Swaps in a Minibinder Against Tropomodulin, Round by Round

The target is tropomodulin from *Nitzschia inconspicua*.

Target sequence: MCQLLQQLESNDITSLTLEASPKEALEKKKSDELIDALSKNTSVTTLTLQKDFLACLRGDVRSQLMQTIAKLPSLQSVTLGNSLLLAPDLTNLVVSAKSLCTVTLDEICLQGEPALVQDLQVALASHGKLKSFTMNNCMASNQEVDMKALENVKLGSTCAGGDAAIDPAADVDTAHAA
Starting binder sequence: MPVTFDQFDKLEAKAFKKYDRLEDPKDILKLTKVIMRTVKVHRRFRKEYKEYGSYDDDYYKLYYFLKDAVDAV

Here is the predicted structure of the unmutated complex.
């Protein structure tokens, strides 16, 4: 932990993987230290939170971490796994992380009313730079949320009609460039 | 007697409320895992009930699996 905190504060790390086993959960004080170090970091481009790392965090600490991650200026790729996750925190990540290209959710239970999940869908569609949004074995905590619309969101497109008229690469040219 | 969907919904709400108050990482992890497992299976049972009018006999076992975890933390 101490060496990791120093590496984060020194911007010596670009790819960060954090994980916890059921027996190695972080105490709140250590989580607060990690969040503080991340808040100062400008070098992380790839962040993977896997295994029980998120699941061991108290909900308010997890939200604070998500909000800190959303402000990472170099963040391009994020993988989040094995946790409950508030839809507004994920929406904030998508809205705020302007360099974000890839989001992967593994075994996430998404919390939020349908309107909040729809806000996430809109944010994903409107990001403009996001190339990949992947959900693996995800579910919603709210019975009225339909995850299919979220799974099928079209990236790189804004509201209907706008992309076709304004982004000359979004139509035929994008298909030829691929 | 069988556990109703309303009873299960109330237990889920209680579980989330308690989850928000937990401080010990071991308790947080335990309840998180149980909530995620039970929400997934509970959604499957409700879908099967909508489609077929019946569901698995194990529904009450899922309820007590969640209840025992909520009571233990």
């Amino acid at each position: 932990m101490c060496q990791l905190l120093q590496q984060l504060e020194s911007n010596d790390i670009t790819s960060l993987t954090l994980e916890a086993s059921p027996k190695e959960a972080l105490e709140k004080k250590k989580s607060d230290e990690l969040i503080d170090a991340l808040s100062k970091n400008t070098s992380v481009t790839t962040l993977t939170l896997q295994k029980d790392f998120l699941a061991c965090l108290r909900g308010d600490v997890r939200s604070q971490l998500m909000q800190t991650i959303a402000k990472l200026p170099s963040l391009q790729s994020v993988t989040l796994g094995n946790s409950l996750l508030l839809a507004p925190d994920l929406t904030n990540l998508v809205v705020s992380a302007k360099s974000l290209c890839t989001v992967t959710l593994d075994e996430i239970c998404l919390q939020g009313e349908p309107a909040l999940v729809q806000d996430l869908q809109v944010a994903l569609a409107s990001h403009g730079k996001l190339k990949s949004f992947t959900m693996n074995n995800c579910m919603a905590s709210n019975q009225e949320v339909d995850m299919k619309a979220l799974e099928n969101v079209k990236l790189g497109s804004t509201c209907a009609g706008g992309d076709a008229a304004i982004d000359p690469a979004a139509d035929v040219d994008t298909a030829h460039a691929a | 007697m069988p556990v109703t969907f309303d009873q299960f919904d109330k237990l889920e709400a209680k579980a989330f409320k308690k989850y928000d108050r937990l401080e010990d990482p071991k308790d947080i992890l335990k309840l998180t895992k149980v909530i995620m497992r039970t929400v997934k299976v509970h959604r499957r049972f409700r879908k099967e009930y909508k489609e077929y009018g019946s569901y698995d006999d194990d529904y009450y076992k899922l309820y007590y699996f969640l209840k025992d975890a909520v009571d233990a933390v």

The structures are computed models, and every ranking below comes from predicted interface scores, not from measured binding.

Round 1. The swap is E23->Y, in the loop before the binder's helix 2. In the parent, E23 forms a salt bridge with the target's R58 and packs against it. The swap comes out behind in the prediction, so E23 stays. Y23 still lies against R58, but tyrosine has no negative charge to pair with the arginine, and that is probably what the interface misses.

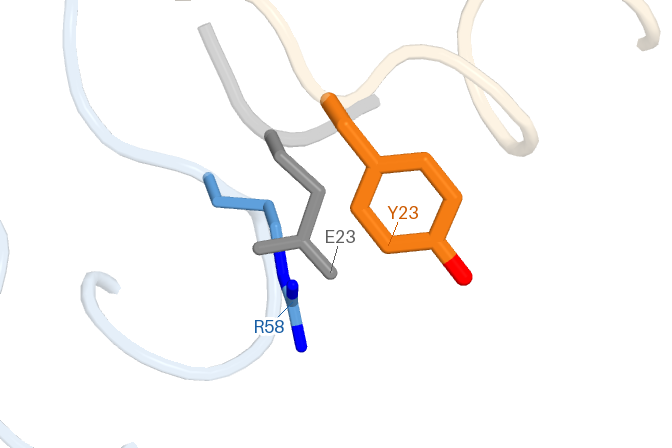
Binder swap E23->Y beside the target's R58, with the old side chain in gray, the new one in orange and the target in blue. Dashes in these pictures mark polar contacts in a single prediction; the description keeps to bonds found in a majority of the models.

Round 2. P25->L changes the first turn of the binder's helix 2, where P25 packs on the target's A25. Predicted binding is sharply reduced, and the parent is unchanged. L25 reaches both A25 and L26 of the target, yet E23 loses its salt bridge with R58 and I28 loses L57. The likely reason is that the bulkier leucine disturbs its neighbors more than its own contacts repay.

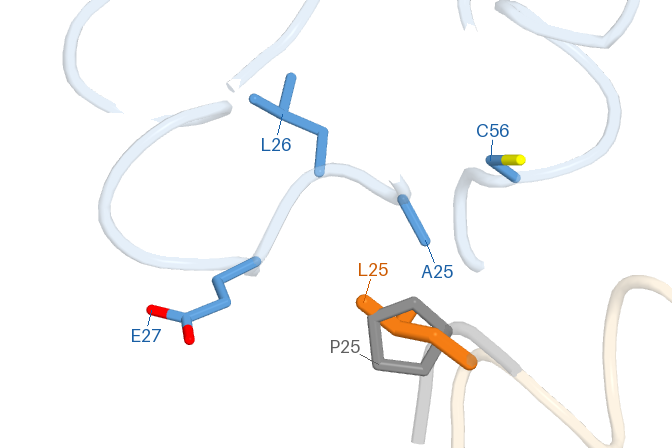
Binder swap P25->L near the target's A25, L26, E27 and C56.

Round 3. The same proline, still packed on the target's A25, now becomes glutamine: P25->Q. The modelled interface deteriorates badly again, and P25 is kept. Q25 packs on the target's L26 and its side chain hydrogen-bonds to the backbone of L26 and E27. Those polar contacts evidently don't compensate, perhaps because a flexible, polar side chain suits this small nonpolar contact poorly.

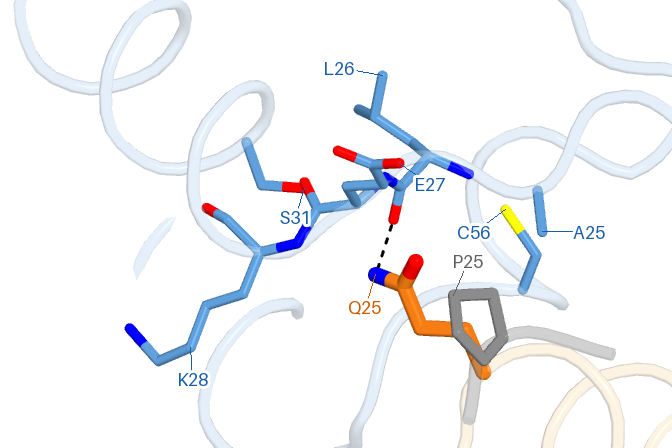
Binder swap P25->Q near the target's A25, L26, E27, K28, S31 and C56.

Round 4. Three swaps on the binder's helix 2 arrive together: I28->R, K33->E and R43->L. I28 packs on the target's C56, L57 and R58; K33 forms a salt bridge with D52; R43 hydrogen-bonds to the backbone of S141 and packs on Q143. The set ranks far lower than the parent, and none of it is kept. R28 now sits against the target's R58, E33 lies near D52, and L43 keeps only the packing on Q143. Two pairings of like charge are a plausible cause, though the trio can't be separated.

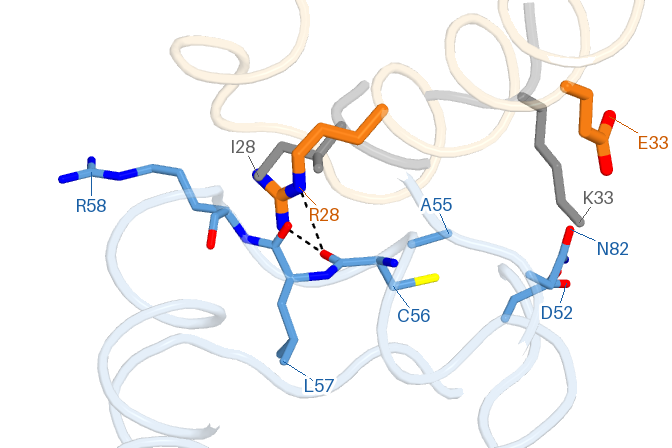
Binder swaps I28->R and K33->E near the target's D52, A55, C56, L57, R58 and N82.

Round 5. L29->M alters a helix 2 residue of the binder that packs on the target's P22, D52, A55 and C56. The result is predicted to be harmful, and L29 remains. M29 touches the same four residues, so the contacts don't explain the loss. Methionine's greater flexibility may make the packing less settled.

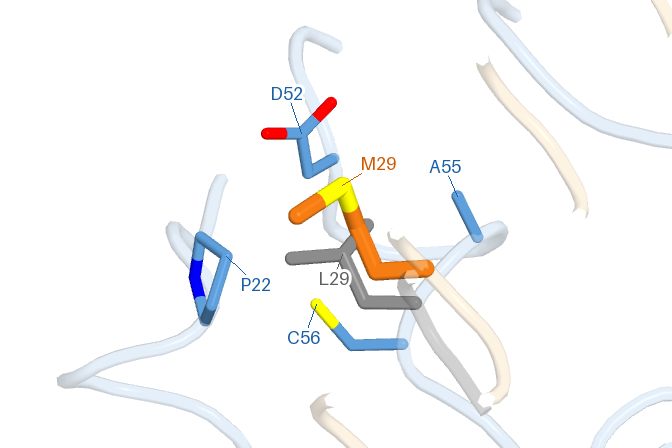
Binder swap L29->M near the target's P22, D52, A55 and C56.

Round 6. I35->V trims a side chain in the middle of the binder's helix 2, where I35 packs on the target's L84. This version ranks lower, and isoleucine stays. V35 still meets L84, but it is one carbon smaller and probably fills the space less well. The binder's D9 also loses its hydrogen bond to the target's Q143.

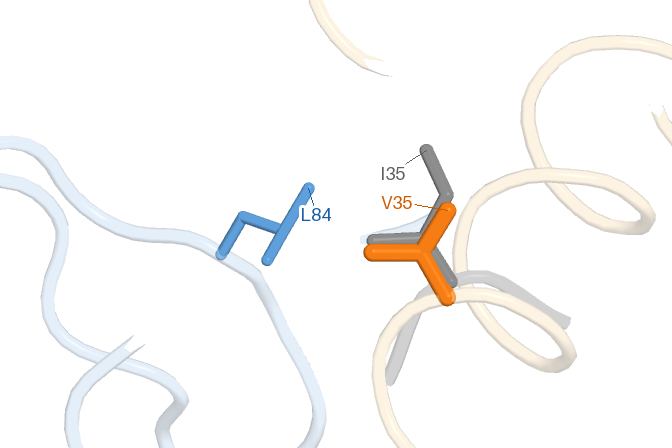
Binder swap I35->V beside the target's L84.

Round 7. The next set is D20->S, L29->S and K40->T. In the parent, D20 on helix 1 has no steady contact with the target, L29 packs on the target's P22, D52, A55 and C56, and K40 packs on M139. Predicted binding is much reduced, and all three are dropped. S29 keeps P22 and C56 but loses the packing on D52 and A55, while T40 still packs on M139. Losing leucine's nonpolar bulk is a likely contributor, but the set doesn't isolate it.

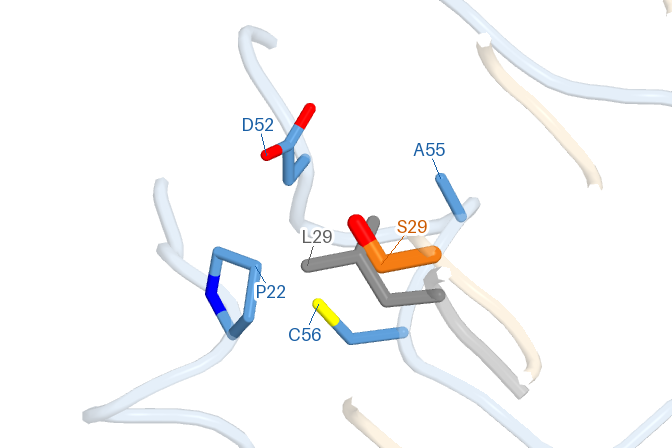
Binder swap L29->S near the target's P22, D52, A55 and C56.

Round 8. R46->H sits toward the end of the binder's helix 2, where R46 hydrogen-bonds to the target's Q143 and packs on it. The prediction is essentially unchanged, so the parent carries on with R46. H46 makes the same two kinds of contact with Q143, which suggests that either polar side chain can serve here.

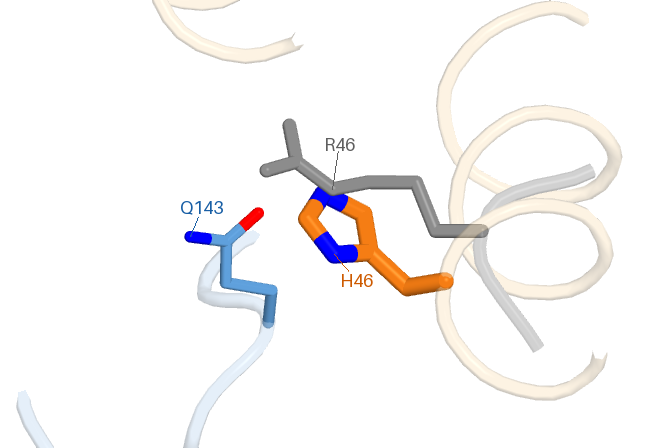
Binder swap R46->H beside the target's Q143.

Round 9. R46->H returns, this time with K40->R. K40 packs on the target's M139, and R46 has its hydrogen bond and packing with Q143. The pair comes out ahead in the prediction, and both swaps enter the parent. R40 keeps M139 and adds hydrogen bonds to the side chain and backbone of the target's N137. Since R46->H alone changes nothing, the gain probably depends on R40, whose larger polar head can form more hydrogen bonds than lysine's.

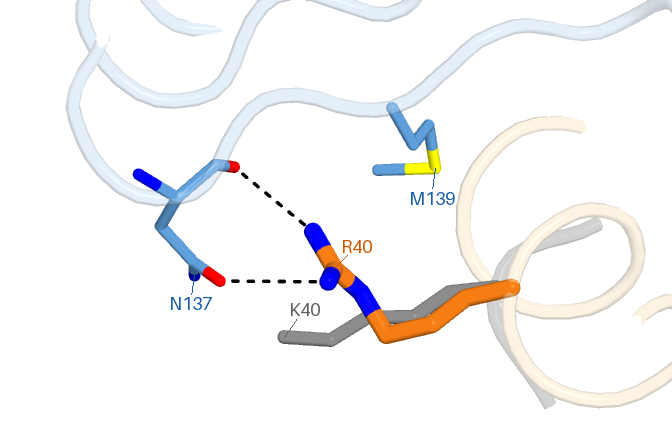
Binder swap K40->R near the target's N137 and M139.

Round 10. E23->Q, L29->F and I35->V are tried together. E23 has its salt bridge with the target's R58, L29 packs on P22, D52, A55 and C56, and I35 packs on L84. The modelled interface is far worse, and all three revert. Q23 hydrogen-bonds to R58 without a charge, F29 loses A55, and V35 no longer holds L84. Poorer nonpolar fit at 29 and 35 may be to blame, although no single swap can be singled out.

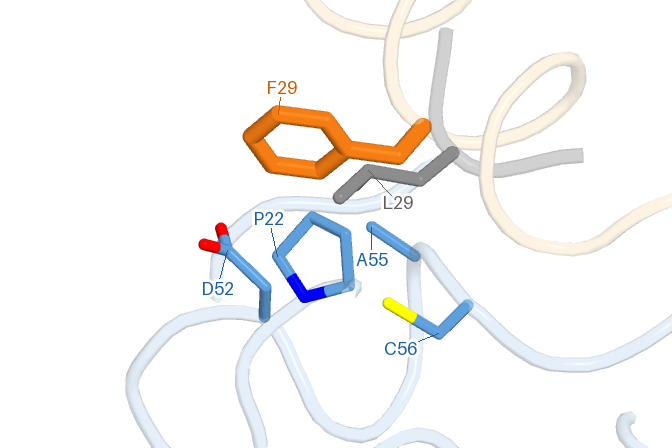
Binder swap L29->F near the target's P22, D52, A55 and C56.

Round 11. This set is Y19->W, I28->L and L29->I. Y19, on helix 1, hydrogen-bonds to the target's R62 and packs on L84; I28 packs on C56, L57 and R58; L29 packs on P22, D52, A55 and C56. Predicted binding stays level, and the parent is retained. W19 packs on R62 and L84, L28 gives up L57, and I29 holds all four of its contacts. The new side chains remain largely nonpolar, which may be why the set is tolerated.

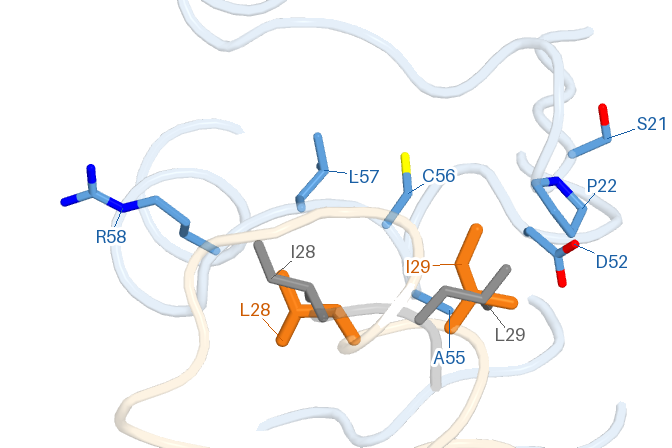
Binder swaps L29->I and I28->L near the target's S21, P22, D52, A55, C56, L57 and R58.

Round 12. H42->N changes a helix 2 residue of the binder that has no steady contact with the target. It ranks higher than the parent, and N42 is carried forward. The asparagine merely grazes the target's Q143. That is too little to account for the gain, so the cause stays open.

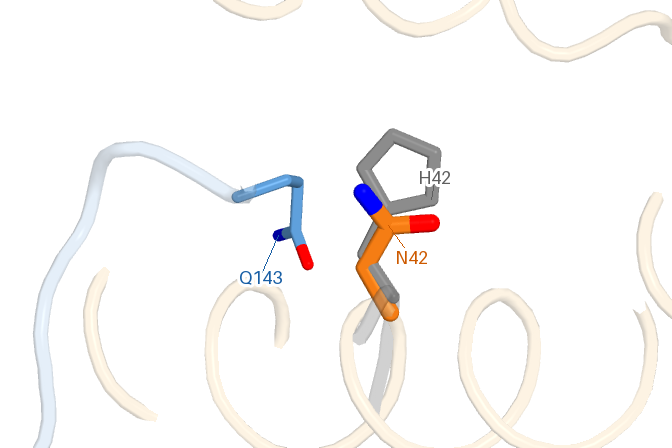
Binder swap H42->N near the target's Q143.

Round 13. F16->W, D20->N and N42->T come as a set. F16 on helix 1 packs on the target's L84, D20 skims R58, and N42 grazes Q143. The trio is predicted to be harmful, and the parent keeps F16, D20 and N42. W16 gains Q111 alongside L84, while the other two contacts stay marginal. The binder's I35 loses L84, perhaps because the larger tryptophan shifts the packing, but the swaps can't be told apart.

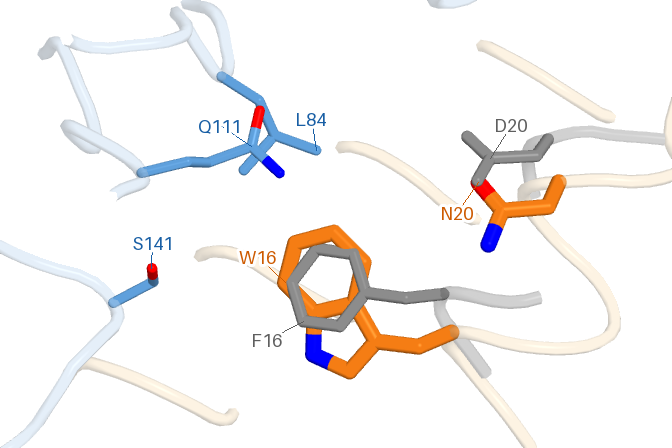
Binder swaps F16->W and D20->N, with the target's L84, Q111 and S141.

Round 14. P25->W is paired with R40->S. P25 packs on the target's A25; R40 forms a salt bridge with E107, hydrogen-bonds to N137 and its backbone, and packs on M139. Predicted binding is reduced, and both residues are restored. W25 leaves A25 for P22 and K23, and S40 keeps only M139. Serine is too short and uncharged to replace arginine's polar contacts, a likely part of the loss, with the share due to W25 unknown.

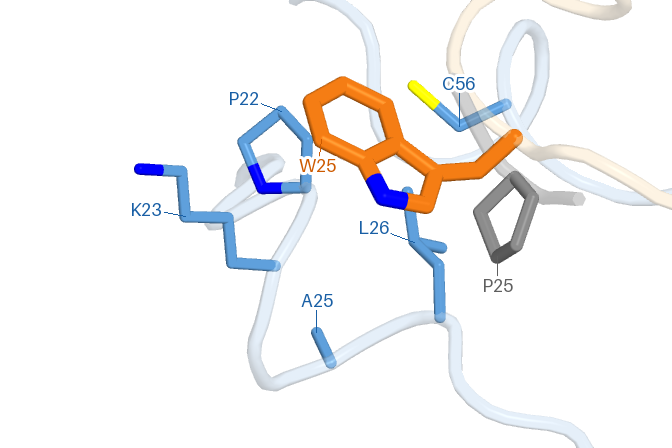
Binder swap P25->W near the target's P22, K23, A25, L26 and C56.

Round 15. Y19->F joins R40->Q. Y19 hydrogen-bonds to the target's R62 and packs on L84, while R40 has the same contacts with E107, N137 and M139 as before. The pair ranks lower, and neither is kept. F19 packs on R62 and L84 without the hydrogen bond; Q40 retains only M139. Loss of arginine's positive charge beside E107 is a reasonable suspect, though Y19->F may also contribute.

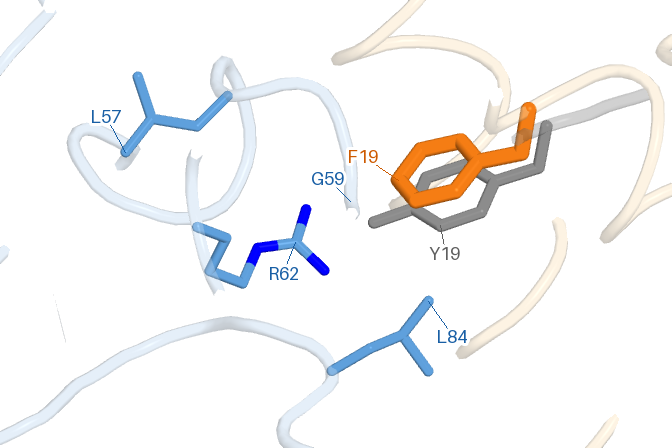
Binder swap Y19->F near the target's L57, G59, R62 and L84.

Round 16. The swaps are E12->L and Y19->L on helix 1 and Y60->N on helix 3. E12 and Y60 have no steady contact with the target, while Y19 has its hydrogen bond to R62 and packing on L84. The modelled interface improves, and all three join the parent. L12 brushes S141, N60 stays out of contact, and position 19 now meets the target through a backbone-to-backbone hydrogen bond with G59. F16 also packs on Q111 and S141, perhaps because the smaller L19 leaves it more room. Credit belongs to the set.

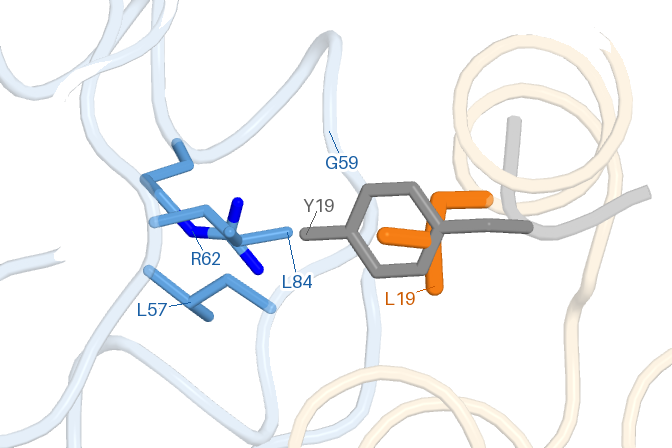
Binder swap Y19->L near the target's L57, G59, R62 and L84.

Round 17. E23->Q and I28->L are tried together. In this parent E23 only skims the target's R58, while I28 packs on C56, L57 and R58. The ranking hardly moves, and the parent stands. Q23 skims R58 too, and L28 keeps all three contacts. Leucine and isoleucine are similar in size and equally nonpolar, which fits the neutral result.

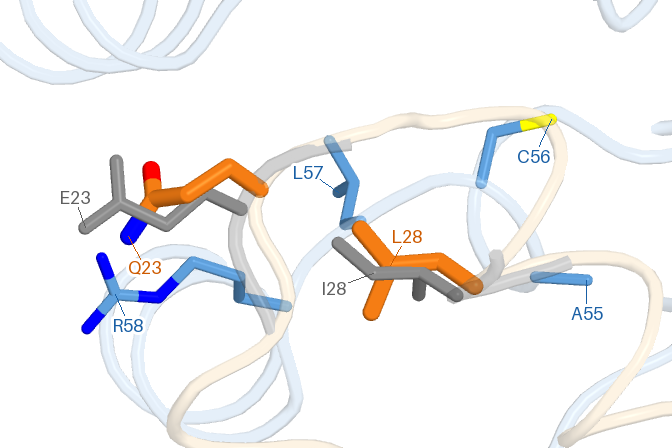
Binder swaps I28->L and E23->Q near the target's A55, C56, L57 and R58.

Round 18. K33->Q removes a positive charge from the binder's helix 2, where K33 forms a salt bridge with the target's D52. The swap is predicted to be harmless, but it isn't adopted. Q33 just touches D52. The salt bridge therefore seems to add little, and a neutral polar residue appears acceptable beside the aspartate.

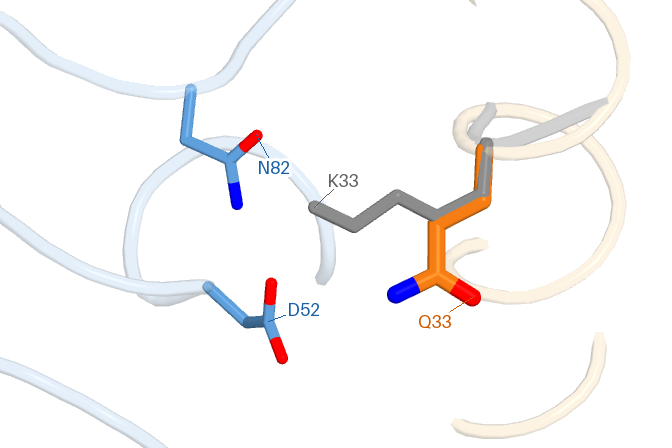
Binder swap K33->Q near the target's D52 and N82.

The overall best is the parent from round 16, which carries E12->L, Y19->L, K40->R, H42->N, R46->H and Y60->N. It ranks far above the starting design.

Final binder sequence: MPVTFDQFDKLLAKAFKKLDRLEDPKDILKLTKVIMRTVRVNRRFHKEYKEYGSYDDDYNKLYYFLKDAVDAV

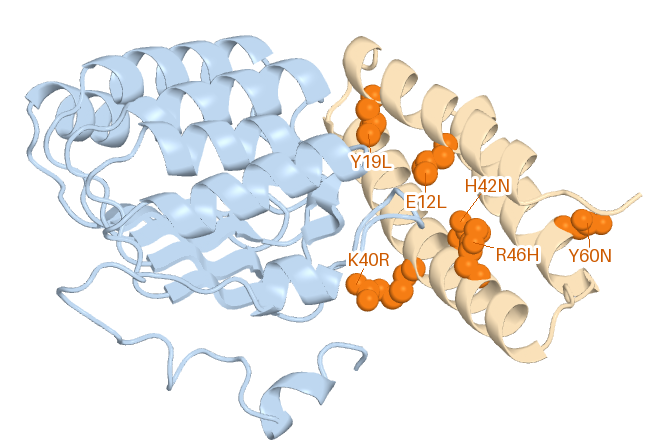
The whole final complex, with the target in pale blue, the binder in pale orange and the side chains that differ from the start as orange spheres.

What this target wants from a binder, as far as the predictions show, is a mostly nonpolar helix 2 with a well-placed arginine. They favor leucine at 29, against the target's P22, D52, A55 and C56; isoleucine is tolerated within a set, while methionine loses alone. Position 28 accepts isoleucine or leucine, and position 35 prefers isoleucine to valine against L84. Proline suits position 25, where leucine and glutamine each lose heavily. Arginine at 40 is favored for reaching E107, N137 and M139, and the sets that shorten or neutralize it rank lower.

Polar needs elsewhere are looser. Position 46 takes arginine or histidine beside Q143, and position 33 takes lysine or glutamine beside D52. Glutamate at 33 is best avoided, as is arginine at 28 near R58, though both were tested only together. At 19, leucine appears in a winning set, so neither an aromatic ring nor the hydrogen bond to R62 seems essential. Asparagine at 42 helps for reasons the contacts don't reveal.